# Side-chain changes in a minibinder against ParE

The target is the plasmid stabilization protein ParE from Microbacteriaceae.

Target sequence, possibly a single domain of the protein: MYEITPPARADIVGILVASYDKFGWRVRDGYEELIATAIDAIVTDPIQIGVQEHPEFGLGIRAWHLRLSRDSVPADVRRIVTPRHIIFFREARDRVQILRVLHEAMSLPDQRY

Starting binder sequence: DEQEFDWDLSADDLIEVLEFIAEVVEGKSPELYEEASSILENAKSKRASASDEDEKEVVREAVRKLMQNPELRKAFIDYMEL

Predicted structure:
């Protein structure tokens, strides 16, 4: 079981609107399916290989990069070749909470200083 | 910098991107479509006769040629950063 928090829902809407504005409905639908495929992967095994821990953002915060689901989308939608977003989630009680869906450039602090 | 494209992409992936860019510009400009399509067809032809190791570089060179056109470069970068 999973839920999408209001901030994550806003993140997803933003991705889909931008995708449609730049590239049309097929890319938007492809991104929507990619996100759905990724959420299904997270719910199936929230500690699988590829899940990263992010305790600096909070207790139990984990991440799943959309590129890990790129090749798992159904063949009848447009595959997104270089997805750049990361799903942040945690387990709460008996469900997965989808917390944010952020572009990799905005989701990690720059620690190179 | 042009080197910030950390592509772990196969030749097949890059061809798919080039095909998509041609599709995107087709509705906007016949001239851009002709240019993108010409680059794509040339890349497919050269790839078909290349060794496995060379085929990725053949397709990467096609991407570089496409990026010489500012409008095609913008479409490519926008897609790759989406």
């Amino acid at each position: 079981m999973y839920e999408i928090t209001p901030p994550a829902r806003a993140d997803i809407v933003g991705i889909l609107v931008a995708s449609y504005d730049k590239f049309g409905w097929r890319v938007r639908d492809g991104y929507e399916e990619l996100i759905a495929t990724a959420i299904d992967a997270i719910v199936t095994d929230p500690i699988q290989i590829g899940v990263q821990e992010h305790p600096e953002f909070g207790l139990g915060i984990r991440a799943w990069h959309l590129r890990l689901s790129r090749d798992s989308v159904p063949a009848d939608v447009r595959r997104i070749v270089t997805p750049r977003h990361i799903i942040f989630f945690r387990e709460a009680r008996d469900r997965v909470q989808i917390l944010r869906v952020l572009h990799e450039a905005m989701s990690l602090p720059d620690q190179r200083y | 910098d042009e080197q910030e494209f950390d592509w772990d992409l196969s030749a097949d992936d890059l061809i798919e991107v080039l095909e998509f860019i041609a599709e995107v510009v087709e509705g906007k400009s016949p001239e851009l479509y002709e240019e993108a399509s010409s680059i794509l067809e040339n890349a497919k032809s050269k790839r078909a006769s290349a060794s496995d190791e060379d085929e990725k570089e053949v397709v990467r060179e096609a991407v570089r040629k496409l990026m010489q056109n500012p409008e095609l470069r913008k479409a490519f970068i926008d897609y790759m950063e989406l």

All structures and outcomes here are computed predictions, and none has been checked by experiment.

## 1. Glu23Trp

Computed binding goes down with Glu23Trp. In the starting design, which is the incumbent, this glutamate on the binder's first helix forms a salt bridge with the target's Arg78. Tryptophan is bulky and uncharged, so the lost charge pairing is a likely cause, although the mutant has no reliable pose in which to check this.

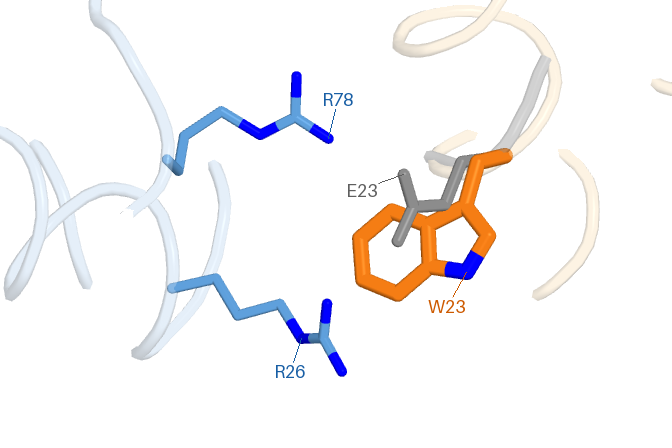
Glu23Trp near the target's Arg26 and Arg78, with the old side chain in gray, the new one in orange and target residues in blue. These views use one predicted model apiece and draw its polar contacts as dashes; the text counts only contacts that most of the models share.

## 2. Leu82Val

Leu82Val lowers computed binding. The leucine ends the binder chain, resting against the target's Ser19, Phe23 and Tyr31, while its backbone hydrogen-bonds to Tyr31. The mutant cannot be placed with confidence. Valine is also hydrophobic, but it is shorter and may not reach far enough to fill the site.

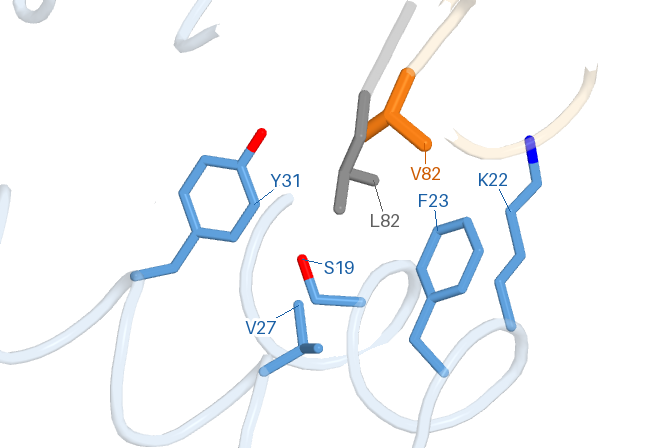
Leu82Val with the target's Ser19, Lys22, Phe23, Val27 and Tyr31.

## 3. Leu82Lys

With lysine at the same position, computed binding falls, and the pose is again uncertain. Lysine has length to spare, but it ends in a positive charge. Burying that charge where leucine meets the target's Phe23 and Tyr31 would probably cost more in lost hydration than the site could repay.

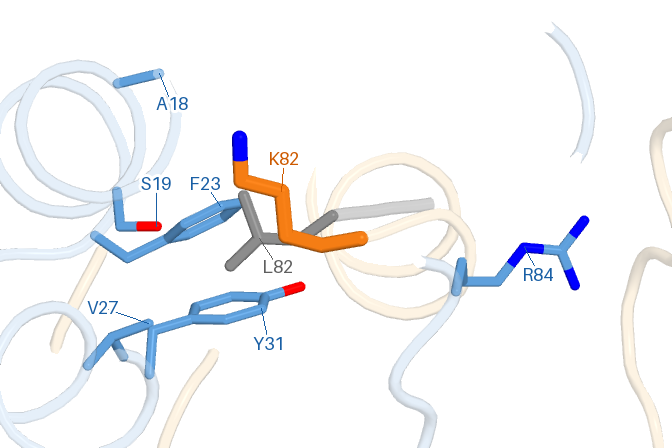
Leu82Lys among the target's Ala18, Ser19, Phe23, Val27, Tyr31 and Arg84.

## 4. Met80Glu

The Met80Glu mutant sends computed binding down. Met80, in the binder's fourth helix, lies against the target's Thr82 and hydrogen-bonds to it through the backbone. Glutamate could in principle keep a backbone bond, which points to the loss of the nonpolar side chain as the problem. No dependable model of the mutant complex is available to confirm it.

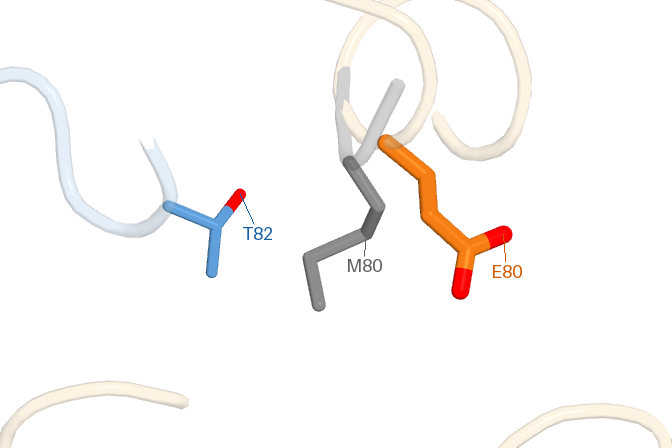
Met80Glu beside the target's Thr82.

## 5. Tyr79Ala

Computed binding drops sharply on changing Tyr79 to alanine. This tyrosine, also in the binder's fourth helix, touches both Phe23 on a target helix and Val81 on a target loop. A methyl group can hardly span those surfaces. The mutant has no convincing pose, and the size of the drop suggests that the ring is an important hydrophobic anchor.

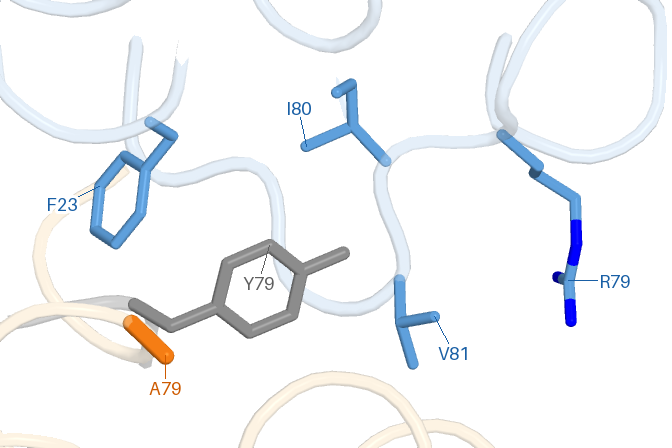
Tyr79Ala with the target's Phe23, Arg79, Ile80 and Val81.

## 6. Leu9Phe

Leu9Phe brings computed binding down. Leu9 sits in a loop ahead of the binder's first helix and leans on the target's Thr82. Phenylalanine keeps the nonpolar character, but its broad, rigid ring may be hard to accommodate there. The mutant's placement is too uncertain to reveal any particular clash.

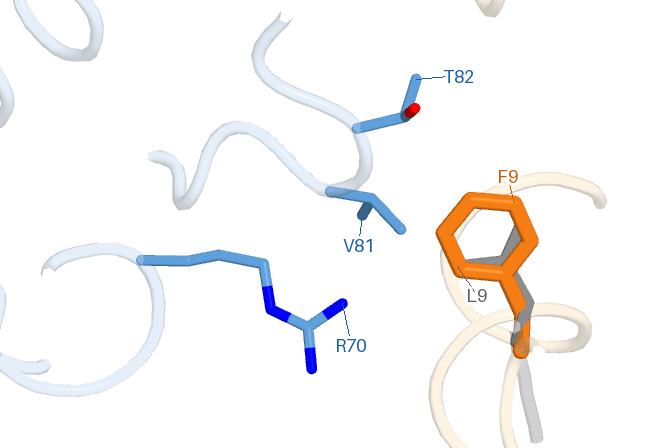
Leu9Phe near the target's Arg70, Val81 and Thr82.

## 7. Asp13Trp

Replacing Asp13 with tryptophan reduces computed binding. From the binder's first helix, the aspartate forms salt bridges with the target's Arg70 and Arg79 and also contacts Val81. Tryptophan leaves no well-defined pose, plausibly because it removes the negative charge that those arginines pair with.

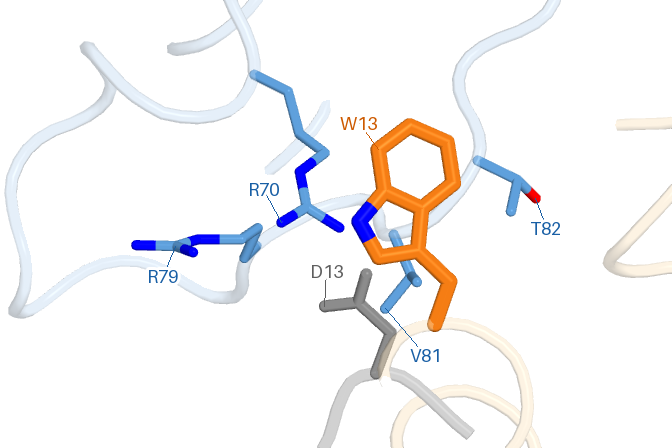
Asp13Trp with the target's Arg70, Arg79, Val81 and Thr82.

## 8. Leu9Thr

Computed binding holds steady with Leu9Thr. The smaller threonine only grazes the target's Thr82, while elsewhere the binder's Asp78 gains a contact with the target's Lys22. Taken with the phenylalanine mutant, this suggests that position 9 tolerates less bulk more readily than more. The incumbent keeps its leucine.

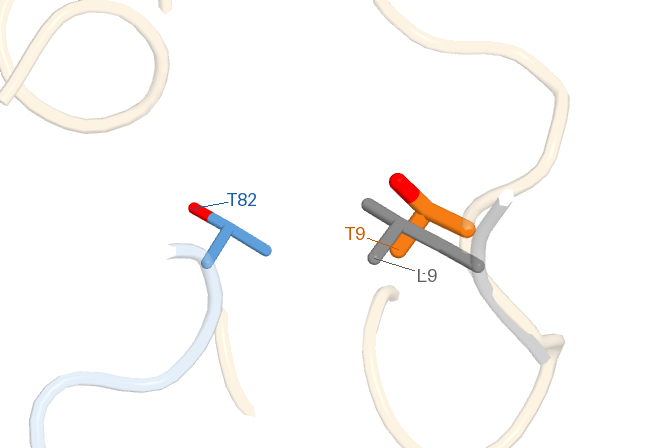
Leu9Thr beside the target's Thr82, with the old binder laid onto the new pose.

## 9. Asp78Gly

Asp78Gly leaves computed binding about where it was. The aspartate, in the binder's fourth helix, rests on the target's Phe23, which glycine hardly reaches. The binder's Tyr79 also loses its contact with the target's Val81. These particular contacts seem to contribute little, and a carboxylate is in any case a poor partner for an aromatic face. The change is not kept.

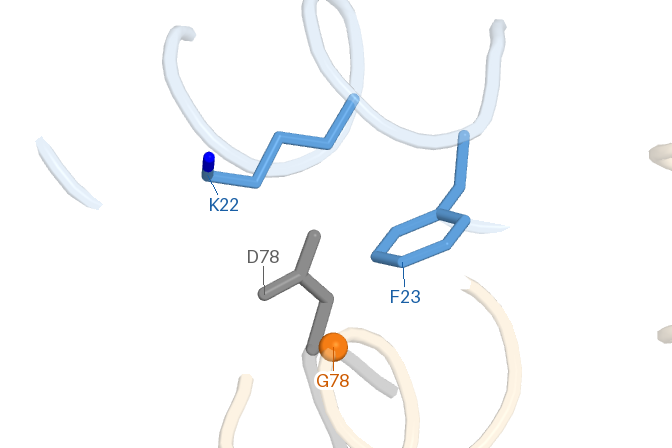
Asp78Gly next to the target's Lys22 and Phe23.

## 10. Asp13Glu

Lengthening Asp13 to glutamate makes no real difference to computed binding. The new side chain keeps the salt bridge with the target's Arg70 but gives up those contacts that aspartate makes with Arg79 and Val81. Meanwhile, the binder's Tyr79 gains a hydrogen bond to the backbone of the target's Arg79. Retaining the charge appears to matter more than its exact placement. Aspartate stays in the incumbent.

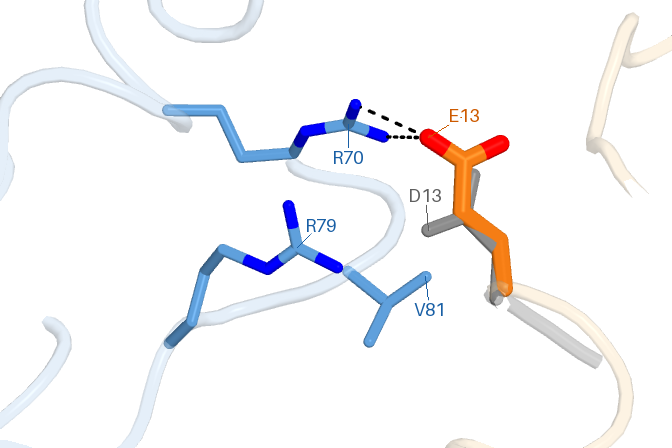
Asp13Glu with the target's Arg70, Arg79 and Val81.

## 11. Leu82Asn

Computed binding declines with Leu82Asn, and no trustworthy pose emerges. Asparagine resembles leucine in shape, but it offers a polar amide to the target's Phe23 and Tyr31. Together with the valine and lysine mutants, this implies that the site needs both reach and a nonpolar surface.

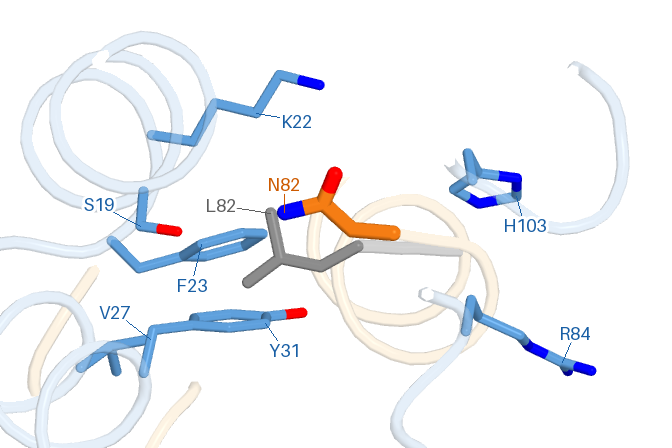
Leu82Asn among the target's Ser19, Lys22, Phe23, Val27, Tyr31, Arg84 and His103.

## 12. Glu16Lys

Glu16Lys takes computed binding down. Glu16, a turn along the binder's first helix from Asp13, forms a salt bridge with the target's Arg79 and lies against Val81. Lysine reverses the charge, presumably turning attraction into repulsion, though the mutant's contacts cannot be read with confidence.

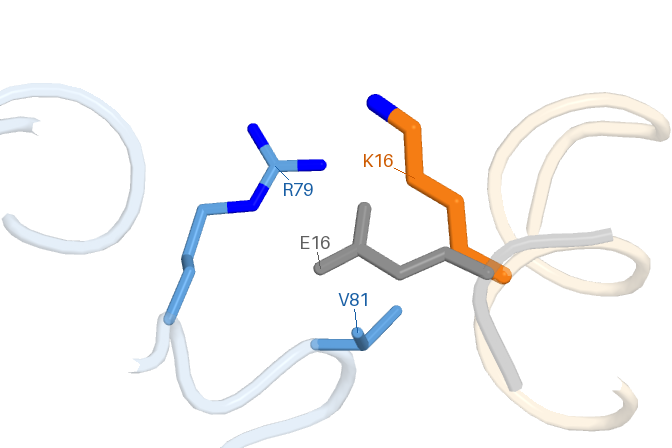
Glu16Lys near the target's Arg79 and Val81.

## 13. Glu16Arg

Arginine at position 16 makes computed binding fall steeply. The salt bridge to the target's Arg79 is again impossible, and both mutants fit the view that a positive charge is unwelcome here. Without a reliable pose for either, it is unclear why arginine fares worse than lysine.

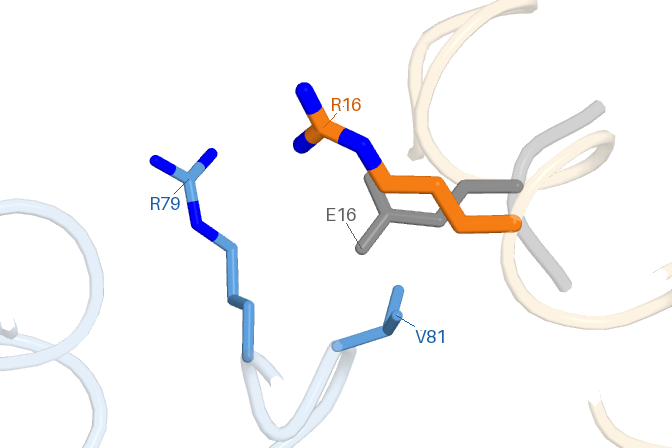
Glu16Arg near the target's Arg79 and Val81.

## 14. Phe20Gln

Computed binding goes up substantially with Phe20Gln. The phenylalanine, on the binder's first helix, contacts the target's Phe23, Val27 and Arg78. Glutamine keeps the Arg78 contact, leaves the hydrophobic neighbors and hydrogen-bonds to the backbone of the target's Arg79.

Other contacts shift as well. The binder's Glu23 gains a salt bridge with the target's Arg26, its Val24 meets the target's Phe23, and its Asp78 reaches the target's Lys22. The backbone bond from the binder's Met80 to the target's Thr82 is lost. A slimmer side chain that can bond to the target loop may let the whole helix settle more favorably. This mutant becomes the incumbent.

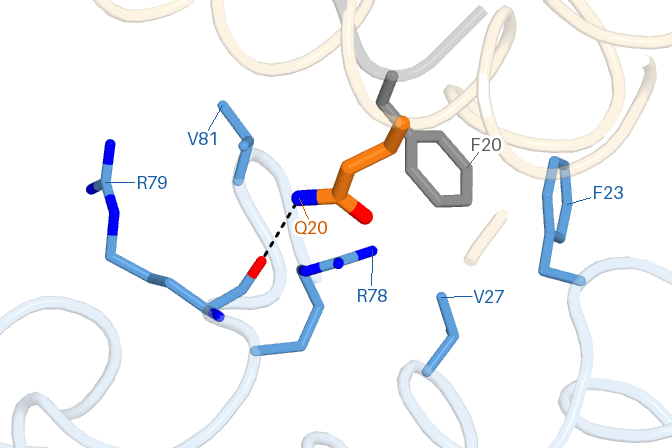
Phe20Gln with the target's Phe23, Val27, Arg78, Arg79 and Val81.

## 15. Val17Tyr

Added to the new incumbent, Val17Tyr cuts computed binding heavily. Val17, on the binder's first helix, sits against the target's Val81. Tyrosine keeps that contact and extends to the target's Thr82, and the binder's Tyr79 now touches the target's Val27.

However, the binder's Asp13 parts from the target's Val81, its Asp78 leaves the target's Lys22, and its Tyr79 loses a hydrogen bond that it makes in the incumbent to the backbone of the target's Arg79. The large ring probably wins its own contacts by displacing those of its neighbors.

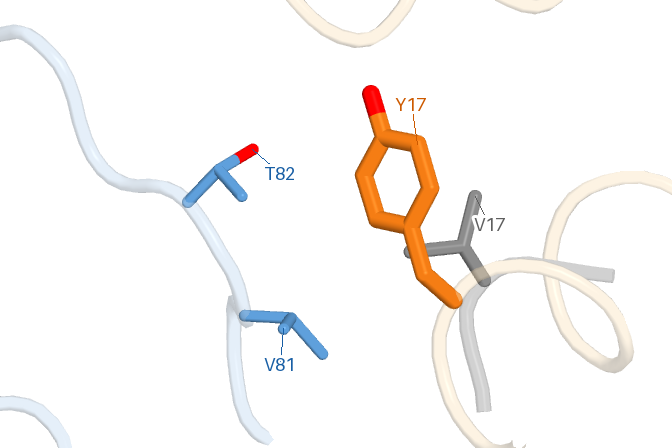
Val17Tyr against the target's Val81 and Thr82.

## 16. Glu23Asp

Shortening Glu23 to aspartate moves computed binding down. In the incumbent, the glutamate pairs with the target's Arg26 and Arg78, whereas aspartate reaches only Arg78. A hydrogen bond between the binder's Glu81 and the target's His103 also disappears. Since the charge is unchanged, length seems to matter here as well.

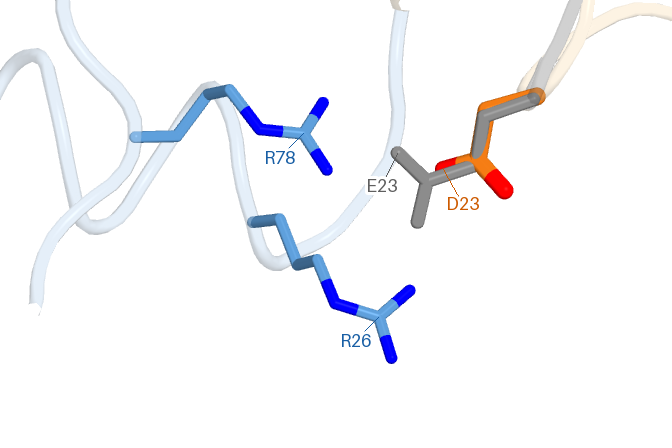
Glu23Asp with the target's Arg26 and Arg78.

## 17. Leu82Phe

Leu82Phe raises computed binding. In the incumbent, the leucine contacts the target's Ser19, Phe23 and Ile80, and its backbone hydrogen-bonds to Tyr31, Arg84 and His85. Phenylalanine lies against the target's Ile15, Ala18, Ser19, Lys22, Phe23, Tyr31 and His85, and its backbone bonds to His103 instead.

Elsewhere, the binder's Asp78 loses its contact with the target's Lys22, and the hydrogen bonds from the binder's Tyr79 to the target's Arg79 and from its Glu81 to the target's His103 go too. Fuller occupation of this partly aromatic pocket appears to outweigh those losses, consistent with the poorer showing of valine, lysine and asparagine. The incumbent now carries Phe20Gln + Leu82Phe.

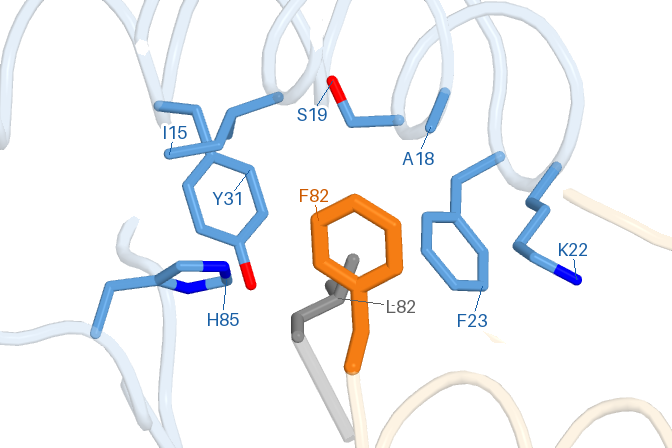
Leu82Phe among the target's Ile15, Ala18, Ser19, Lys22, Phe23, Tyr31 and His85.

## 18. Glu81Trp

Computed binding is essentially unchanged by Glu81Trp. Glu81, in the binder's fourth helix, bonds to the target's His103 through its backbone, and tryptophan does the same. The ring adds a contact with the target's Arg84, and the binder's Met80 regains its backbone bond to the target's Thr82. The contacts do not explain why these additions bring no net gain. The incumbent stands.

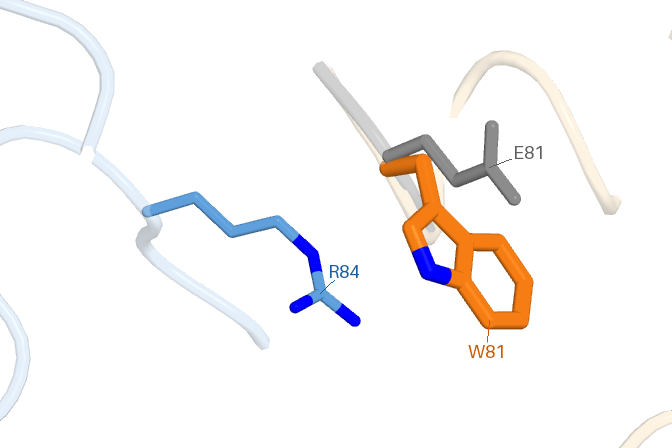
Glu81Trp beside the target's Arg84.

## 19. Asp13Thr

With Asp13Thr, computed binding goes down a long way. Threonine forms no salt bridge with the target's Arg70 or Arg79 and scarcely meets Val81. The binder's Leu9 also comes away from the target's Thr82. Because glutamate is tolerated here while tryptophan and threonine are not, negative charge is the likeliest requirement. The change is dropped.

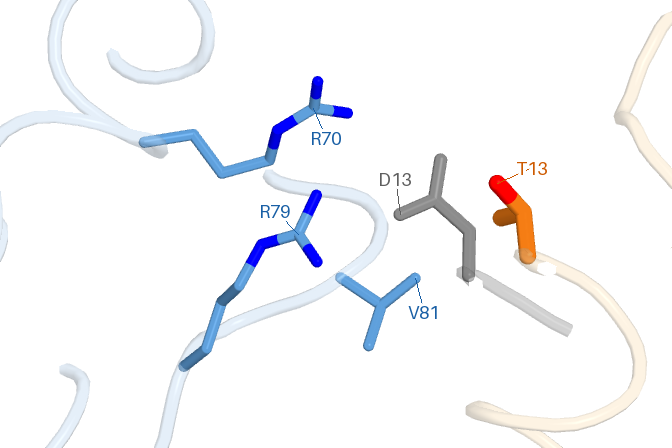
Asp13Thr with the target's Arg70, Arg79 and Val81.

## The resulting design and what ParE favors

The best design overall is Phe20Gln + Leu82Phe. Its computed binding is far above that of the starting design, and its interface is predicted with confidence.

Final binder sequence: DEQEFDWDLSADDLIEVLEQIAEVVEGKSPELYEEASSILENAKSKRASASDEDEKEVVREAVRKLMQNPELRKAFIDYMEF

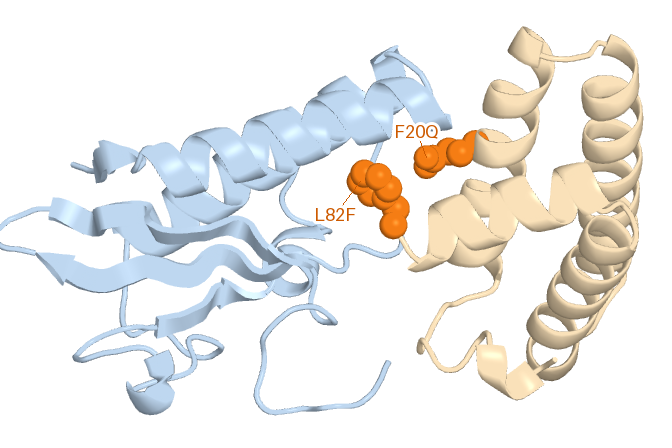
The whole final complex, with the target in pale blue, the binder in pale orange and the side chains that differ from the start as orange spheres.

The predictions favor a first helix that presents acidic side chains to the target's arginines. On the binder, that means aspartate or glutamate at 13 for the target's Arg70, glutamate at 16 for its Arg79, and glutamate at 23 for its Arg78. Among these, binder position 20 does much better with a glutamine that bonds to the target's backbone than with phenylalanine, and position 17 suits a compact valine against the target's Val81.

At the other end of the binder, the predictions favor hydrophobic anchors: Tyr79 across the target's Phe23 and Val81, Met80 against its Thr82, and phenylalanine at 82 in the pocket lined by its Ile15, Phe23, Tyr31 and His85. The binder's positions 78 and 81 appear more forgiving, and position 9 accepts a smaller side chain.

The changes to avoid, by these predictions, are a positive charge at binder position 16, loss of the acid at 13 or 23, a shorter acid at 23, and bulky rings at 9 or 17. The anchors fare badly when 79 is truncated, 80 is made acidic, or 82 is given a small, polar or charged side chain.